Target, a nucleotidyltransferase domain-containing protein from Eggerthellales: MLQLNDIAEVTKSIASDFDIERIYLFGSYARNEATEASDIDLCLETGSTFSLFNAGAFVSALEDSLNIPIDMVSQDGLYEFAYKGYLRDRVLLYERGR

Starting antibody Fv, with heavy (HC) and light (LC) chains each numbered sequentially: VH: QVQLQESGPGLVKPSETLSLTCTVSGFKGPKPVIHWVRQAPGKGLEWLGVITYNGITNYNTPFTSRLTISVDTSKNQFSLKLSSVTAADTAVYYCARQYASYFDHWGQGTLVTVSS VL: EIVLTQSPDFQSVTPKEKVTITCRASQSVEDYLHWYQQKPDQSPKLLIKHASTLHSGIPSRFSGSGSGTDFTLTINSLEAEDAATYYCQQSYGLIITFGQGTKLEIK

Computed backbone of the complex, before any changes:
């Protein structure tokens, strides 16, 4: 299992080439509860040119580097009951220009 | 170590279907986004379309009625079929991997000649 | 469709000279403009990404500039191996387009 700092470093390095505003880690990795079976859960806030093809390329790049499955959602993709837990647990991994 | 390789018949008869395969290797956990680009002899690059690993596609407008791009995830193979070909479809056909918004890896290309 | 128009179409150049190639987009592509080099009988090779960022392993004599609609690829002190065709490519739209190409030959 990778450490939070390792995930953050790789994510920042890869994200800078994409039209992404912010990336938050959540789920078991953010709570330090991950197991060998856990996916890395990411929530992205993206720019206007970020398509499904950019999403595919981003997940592909992360999985190639981290060798752990990535579960990626937009903020709109979170259900109401998951949203409170997400806000409580989330860790900012990347922010453009700020 | 990432490698893309196109394969298929070099000669196709007019009105038939051109069929190519792109085999991708060298990814540790591969789910690449693959584009097809062609180049007629002595001409520039022409984008044909893109496919995600889960099968979502987008095609360049002139090709929407004739082009099919597909993926076989069990073999890491991406396929291109272009129906009703003419001599204007004679070209070198490339597959390319998308990183971010640009193409960081290209296959060597395969020439397809459309001729009787 | 976003049309990319390169200039010149062809240029015969002397080694060690500075070479400038332009790419003009029919509408703004912000910085989603990339440059490729293609040598005879070879696949295209990425040189510059996002208008001005040099791709890994590309010699520093290559540089890119511009944003919006007007972009420039510059080769400072041309070398013989730089004889090739150069293409710009935009990724702002879902339909990818390339410029028509600029061929550089050595005098």
């Amino acid at each position: 299992m990778l450490q939070l700092n390792d995930i953050a470093e790789v994510t920042k390095s890869i994200a800078s080439d994409f039209d992404i505003e912010r990336i938050y880690l959540f789920g078991s990795y953010a709570r330090n509860e991950a197991t060998e079976a856990s996916d890395i859960d990411l929530c992205l806030e993206t720019g206007s040119t970020f398509s499904l093809f950019n999403a595919g390329a981003f997940v592909s790049a992360l999985e190639d580097s981290l060798n752990i499955p990535i579960d990626m959602v937009s903020q709109d993709g979170l259900y109401e009951f998951a949203y409170k837990g997400y806000l409580r647990d989330r860790v900012l991994l990347y922010e453009r220009g700020r | 170590q990432v490698q893309l390789q196109e394969s298929g018949p070099g000669l196709v008869k007019p009105s038939e279907t051109l069929s190519l395969t792109c085999t991708v290797s060298g990814f540790k956990g591969p789910k690449p986004v693959i584009h097809w680009v062609r180049q007629a002899p002595g001409k520039g690059l022409e984008w044909l379309g893109v496919i995600t690993y889960n099968g979502i596609t987008n095609y360049n407008t002139p090709f929407t009625s004739r082009l099919t791009i597909s993926v076989d995830t069990s073999k890491n193979q991406f396929s291109l079929k272009l129906s009703s070909v003419t001599a204007a479809d004679t070209a070198v056909y490339y597959c390319a991997r998308q990183y971010a918004s640009y193409f960081d890896h290209w296959g060597q290309g395969t020439l397809v000649t459309v001729s009787s | 469709e976003i049309v990319l128009t390169q200039s010149p179409d062809f240029q015969s150049v002397t080694p060690k000279e500075k070479v400038t190639i332009t790419c003009r987009a029919s509408q703004s592509v912000e910085d989603y403009l990339h440059w490729y080099q293609q040598k005879p009988d070879q696949s295209p090779k990425l040189l510059i990404k996002h208008a001005s960022t040099l791709h890994s392993g590309i010699p520093s004599r290559f540089s890119g500039s511009g944003s919006g609609t007007d972009f420039t690829l510059t080769i400072n002190s041309l070398e013989a191996e730089d004889a090739a065709t150069y293409y710009c490519q935009q990724s702002y739209g879902l339909i990818i387009t390339f410029g028509q190409g600029t061929k550089l030959e050595i005098k």

All structures and effects on binding described here were computed, not measured.

## Round 1: HC Y99W

The HC Y99W variant was predicted to bind far worse than the starting design. HC Tyr99, in CDR-H3, had rested against target Asp17, Phe18 and Ala61, whereas the tryptophan variant could not be placed reliably on the target. The larger indole ring may not have fitted this site.

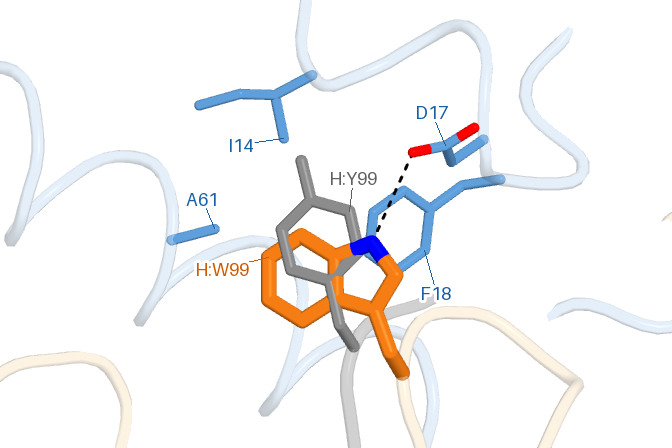
HC Y99W beside target Ile14, Asp17, Phe18 and Ala61, with the old side chain in gray, the new one in orange and target residues in blue. Throughout, dashed lines are the polar contacts of just the one model drawn; the text goes by what most predictions agree on, which may be fewer bonds.

## Round 2: HC Y99L

With HC Y99L, predicted binding was worse. Leucine gave up the tyrosine's packing against target Asp17 and Phe18 and only grazed Ala61, suggesting that hydrophobicity could not replace the ring's reach and flat face. Elsewhere, HC Tyr102 and LC His50 gained contacts with target Asp17, while HC Val33 lost its contact with target Phe53.

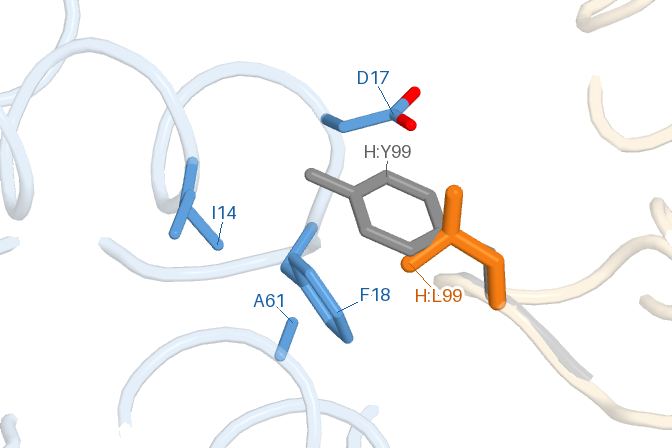
HC Y99L with target Ile14, Asp17, Phe18 and Ala61.

## Round 3: HC I56V

HC I56V left predicted binding about the same. In CDR-H2, isoleucine had touched target Leu52 and Phe53; valine, one carbon smaller, reached only Phe53. The Leu52 contact therefore appeared dispensable. The starting design remained the running best.

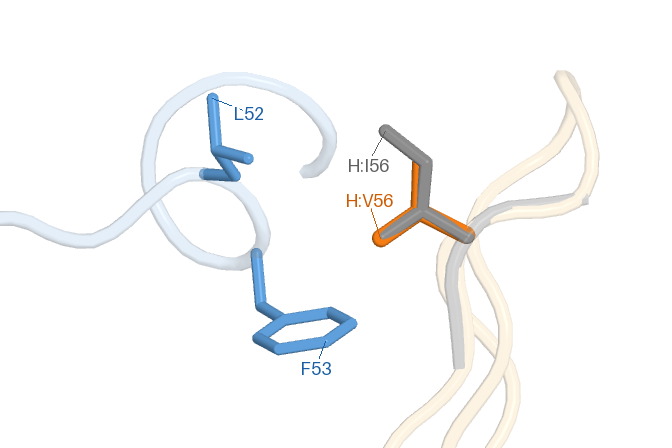
HC I56V with target Leu52 and Phe53.

## Round 4: HC Y102W

The design carrying HC Y102W was predicted to bind better and became the running best. Tyrosine at this CDR-H3 position had hydrogen-bonded to target Asp17, and tryptophan lay against that residue instead. Its broader ring may have covered enough surface to outweigh the lost bond.

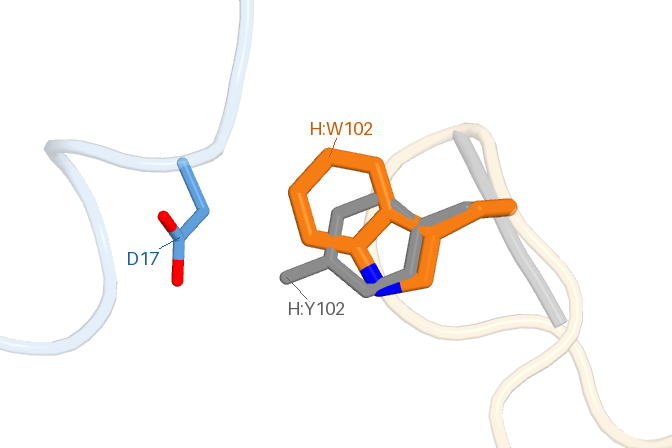
HC Y102W beside target Asp17.

## Round 5: HC K31Y

Predicted binding worsened with HC K31Y. This CDR-H1 lysine had formed a salt bridge with target Glu63 and a backbone hydrogen bond to target Ser60, while tyrosine merely brushed Ser60. HC Pro30 gained contact with target Glu63, but this probably could not compensate for removing the positive charge opposite the carboxylate.

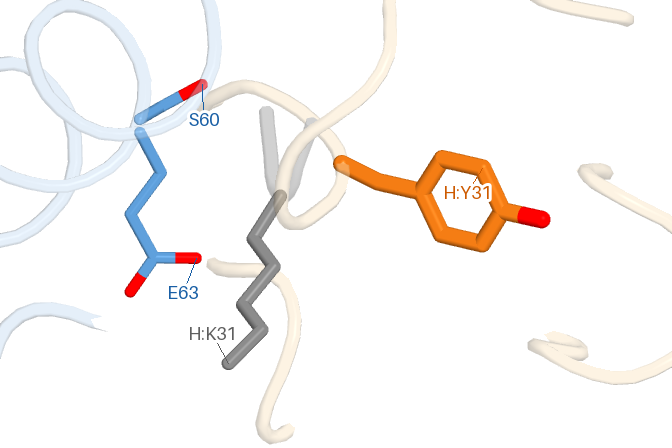
HC K31Y with target Ser60 and Glu63.

## Round 6: HC Q98F

HC Q98F made predicted binding far worse. The CDR-H3 glutamine had sat against Ala57 on a target helix, and no dependable model of the complex emerged with phenylalanine. A rigid aromatic ring may have been too bulky where the loop approached the helix.

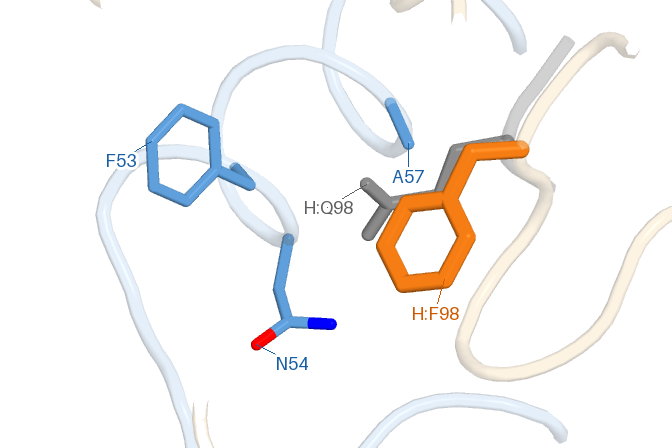
HC Q98F with target Phe53, Asn54 and Ala57.

## Round 7: HC P30Y

The HC P30Y variant was predicted to bind about as well as the running best and was not kept. Proline in CDR-H1 had made only glancing contact with target Ser60 and Asp64, and tyrosine found no lasting partner. Neither side chain seemed to contribute much.

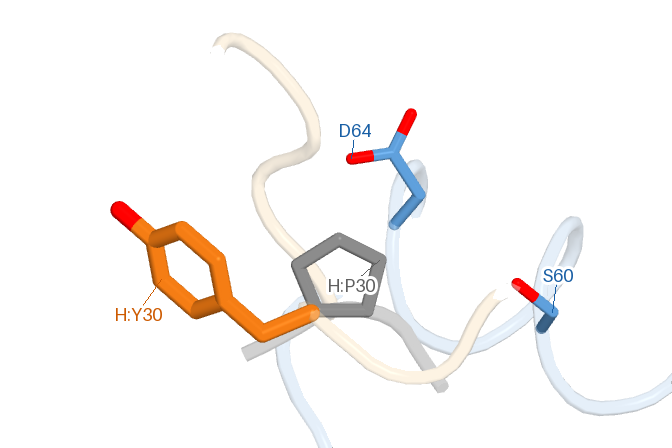
HC P30Y near target Ser60 and Asp64.

## Round 8: HC Y99T

The swap HC Y99T gave a design predicted to bind worse. Threonine maintained none of the tyrosine's contacts with target Asp17, Phe18 and Ala61. Together with the leucine and tryptophan results, this suggested a site with a narrow size preference, which tyrosine filled without crowding.

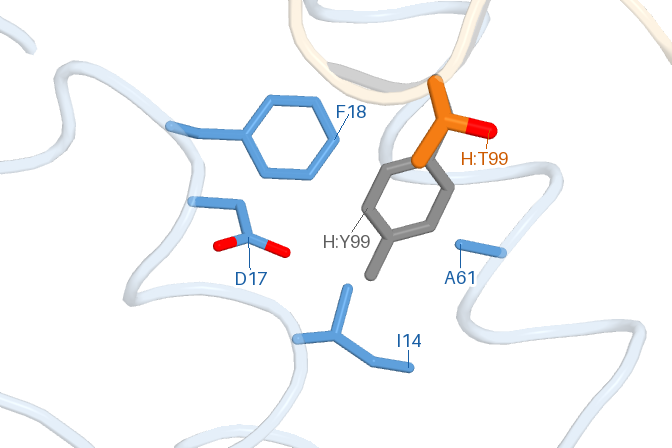
HC Y99T with target Ile14, Asp17, Phe18 and Ala61.

## Round 9: HC V50F

Far worse binding was predicted for HC V50F. Valine in CDR-H2 had been part of a cluster of binder side chains around target Phe53, and the variant yielded no trustworthy bound arrangement. The added ring plausibly took up space needed by the target's own phenylalanine.

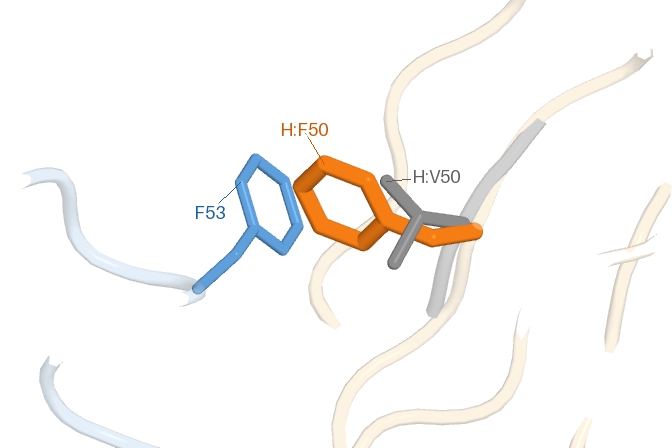
HC V50F, laid onto the earlier design's pose, with target Phe53.

## Round 10: HC W102N

HC W102N was predicted to bind worse, so tryptophan stayed. The small, polar asparagine lost the packing against target Asp17 and formed no persistent contact in its place. This supported the inference that a broad ring was useful at this CDR-H3 position.

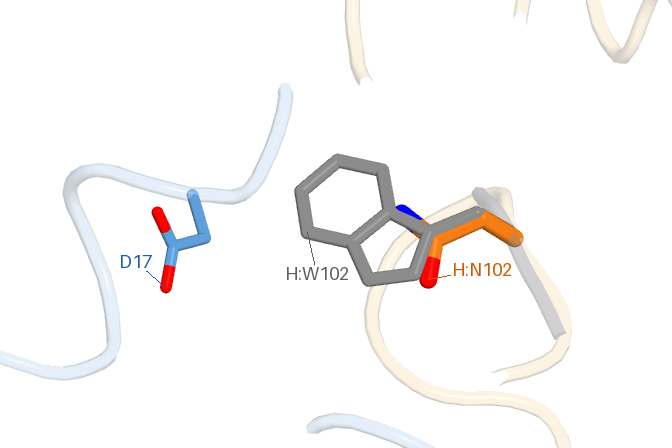
HC W102N beside target Asp17.

## Round 11: HC G29S

With HC G29S, the design was predicted to bind better, and the swap joined HC Y102W in the running best. Glycine in CDR-H1 had scarcely reached target Glu63. Serine nestled against target Ser60 and Glu63, hydrogen-bonded to Glu63 and made a backbone hydrogen bond to Asp64. HC Lys31 also gained packing against target Glu63. Besides adding contacts, replacing a flexible glycine may have steadied the loop along the helix.

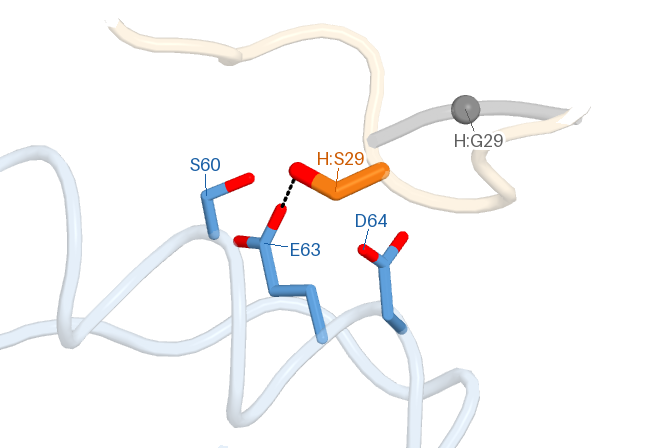
HC G29S with target Ser60, Glu63 and Asp64.

## Round 12: LC Y32D

LC Y32D made little difference to predicted binding and was not carried forward. The CDR-L1 tyrosine had leaned on target Thr49 and hydrogen-bonded to it, whereas aspartate had no consistent contact. The tyrosine's interactions apparently added little.

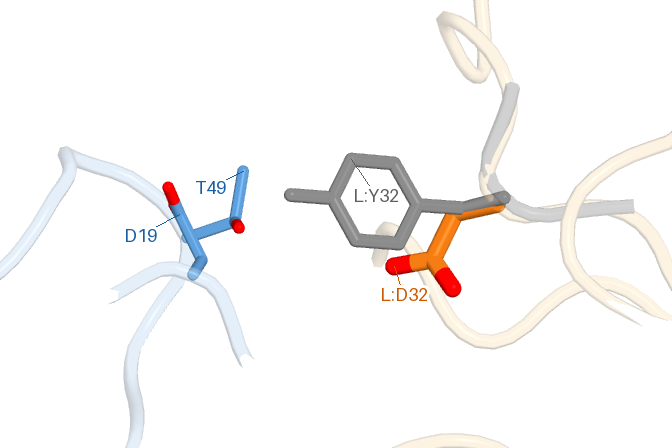
LC Y32D near target Asp19 and Thr49.

## Round 13: HC I56V

Repeated on the updated running best, HC I56V again left predicted binding essentially unchanged. As before, valine preserved contact with target Phe53 and lost it with Leu52. Either branched hydrophobic residue seemed adequate beside the ring, and isoleucine was retained.

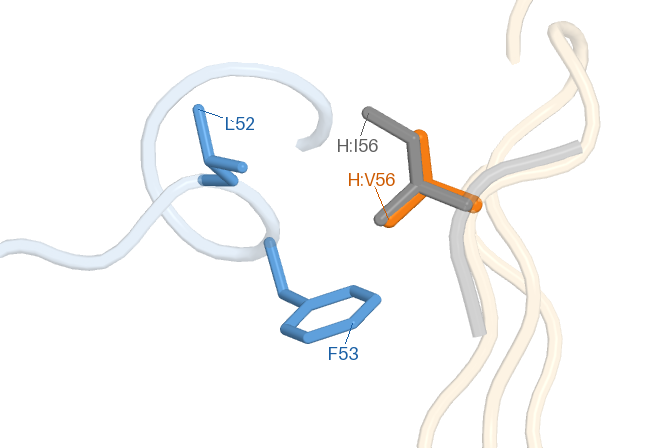
HC I56V beside target Leu52 and Phe53.

## Round 14: HC S29N

The HC S29N variant was predicted to bind much like the running best, which kept serine. Asparagine exchanged serine's packing and hydrogen bonds for faint contacts with target Glu63, Asp64 and Asn67. HC Lys28 also lost packing against target Asp64, and HC Tyr99 lost a hydrogen bond to target Asp17. These losses did not explain the level outcome, which hinted that replacing glycine mattered more than serine's particular bonds.

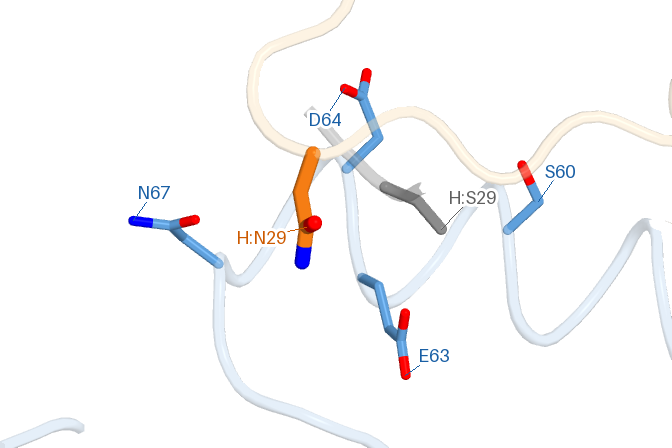
HC S29N with target Ser60, Glu63, Asp64 and Asn67.

## Round 15: HC F27H

Predicted binding held roughly steady with HC F27H, which was not adopted. Phenylalanine in CDR-H1 had lain against target Asp64, while histidine made no stable contact. HC Lys28 lost its backbone hydrogen bond to target Asp64, and HC Ser29 lost its packing with target Ser60 and its bond to Glu63. New contacts, from HC Pro30 to target Asp64 and from LC Tyr32 to target Asp19, may have offset these losses.

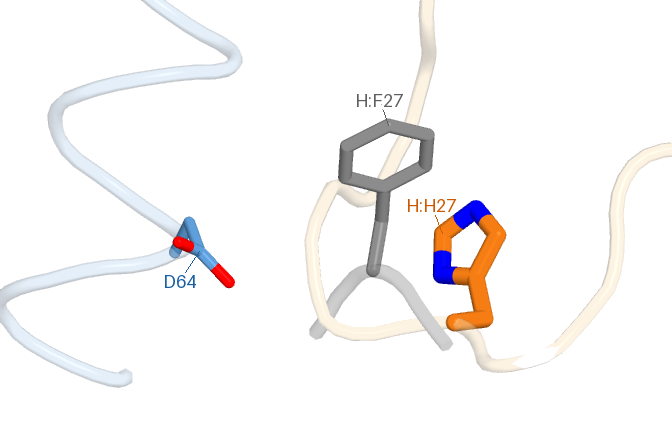
HC F27H beside target Asp64.

## Round 16: HC N58S

No appreciable change in binding was predicted for HC N58S, and asparagine stayed. Both residues touched target Phe53 from CDR-H2, suggesting that this contact did not require the amide group.

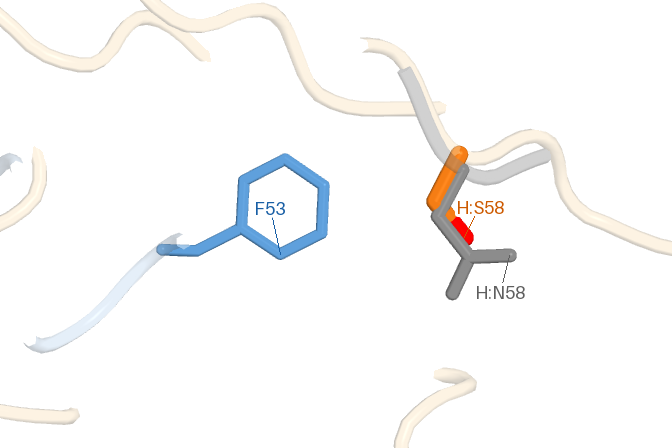
HC N58S beside target Phe53.

## Round 17: LC S52D

LC S52D was about neutral for predicted binding and was left out. Neither serine nor aspartate at this CDR-L2 position engaged the target consistently, so the added charge was probably too distant to matter.

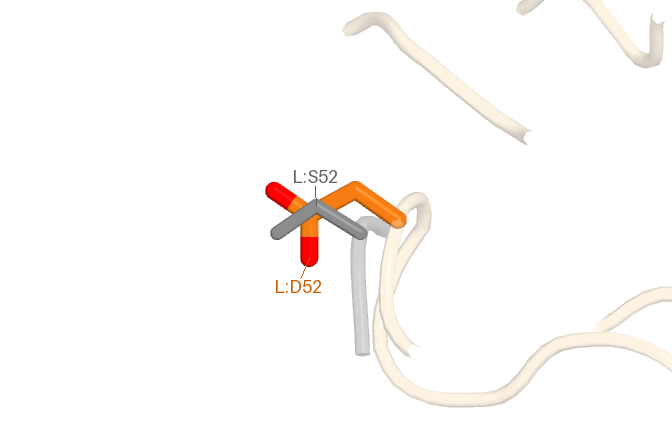
LC S52D, with no target residue close enough to be drawn.

## Round 18: LC S91G

The LC S91G variant was predicted to bind better and became the running best. Neither residue at this CDR-L3 position had sustained contact with the target, and LC Tyr32 lost its hydrogen bond to target Thr49. The contacts thus did not account for the gain, although an indirect effect on loop shape was possible.

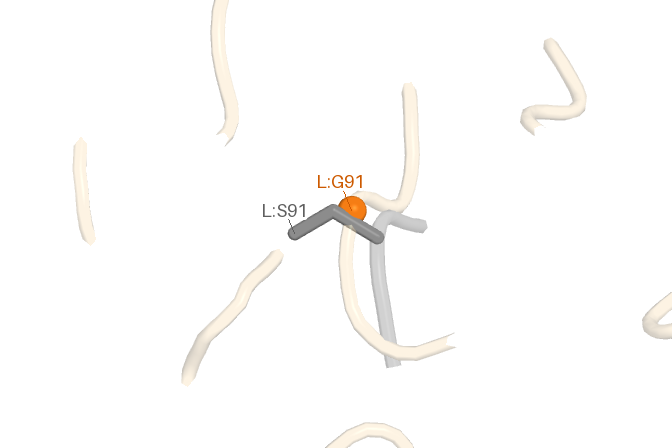
LC S91G, with no target residue near enough to show.

## Final design and interface preferences

The best design overall carried HC G29S/Y102W and LC S91G. It was predicted to bind far better than the start, and its interface was modelled with confidence.

Final sequence: VH: QVQLQESGPGLVKPSETLSLTCTVSGFKSPKPVIHWVRQAPGKGLEWLGVITYNGITNYNTPFTSRLTISVDTSKNQFSLKLSSVTAADTAVYYCARQYASWFDHWGQGTLVTVSS VL: EIVLTQSPDFQSVTPKEKVTITCRASQSVEDYLHWYQQKPDQSPKLLIKHASTLHSGIPSRFSGSGSGTDFTLTINSLEAEDAATYYCQQGYGLIITFGQGTKLEIK

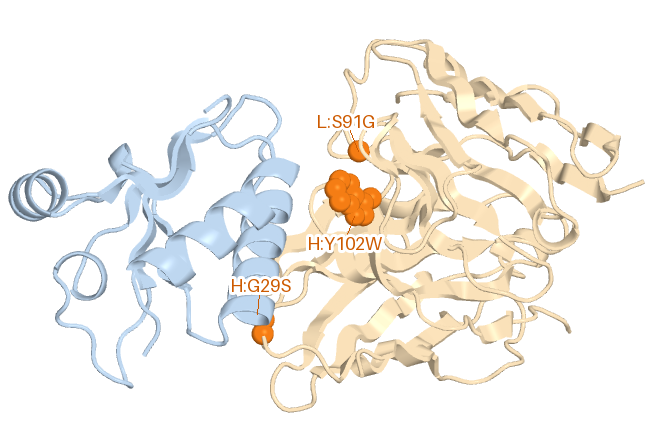
The final complex, with the target in pale blue, the binder in pale orange and side chains that differ from the start as orange spheres.

The predictions favored an interface carried mainly by the heavy chain. Around target Phe53, they favored small to medium side chains: HC Val33, Val50, Thr52, Ile56 and Asn58, together with LC Leu94. Valine at HC 56 and serine at HC 58 were tolerated. At target Asp17 and Phe18, they favored specific aromatics, with tyrosine at HC 99 spanning to target Ala61 and tryptophan at HC 102 covering Asp17.

Along the acidic helix face bearing target Glu63 and Asp64, the models favored lysine at HC 31 and a small polar residue, serine or asparagine, at HC 29. HC Arg97 also formed a salt bridge with target Asp64, though it was never varied. In the light chain, glycine was preferred to serine at LC 91, while LC 32 and LC 52 each tolerated aspartate.

The changes to avoid, according to the predictions, were above all bulkier rings in the middle of the interface: phenylalanine at HC 50 or HC 98, and tryptophan at HC 99. Replacing the aromatics at HC 99 or HC 102 with smaller side chains, or trading the charge of HC Lys31 for tyrosine, was also predicted to weaken binding.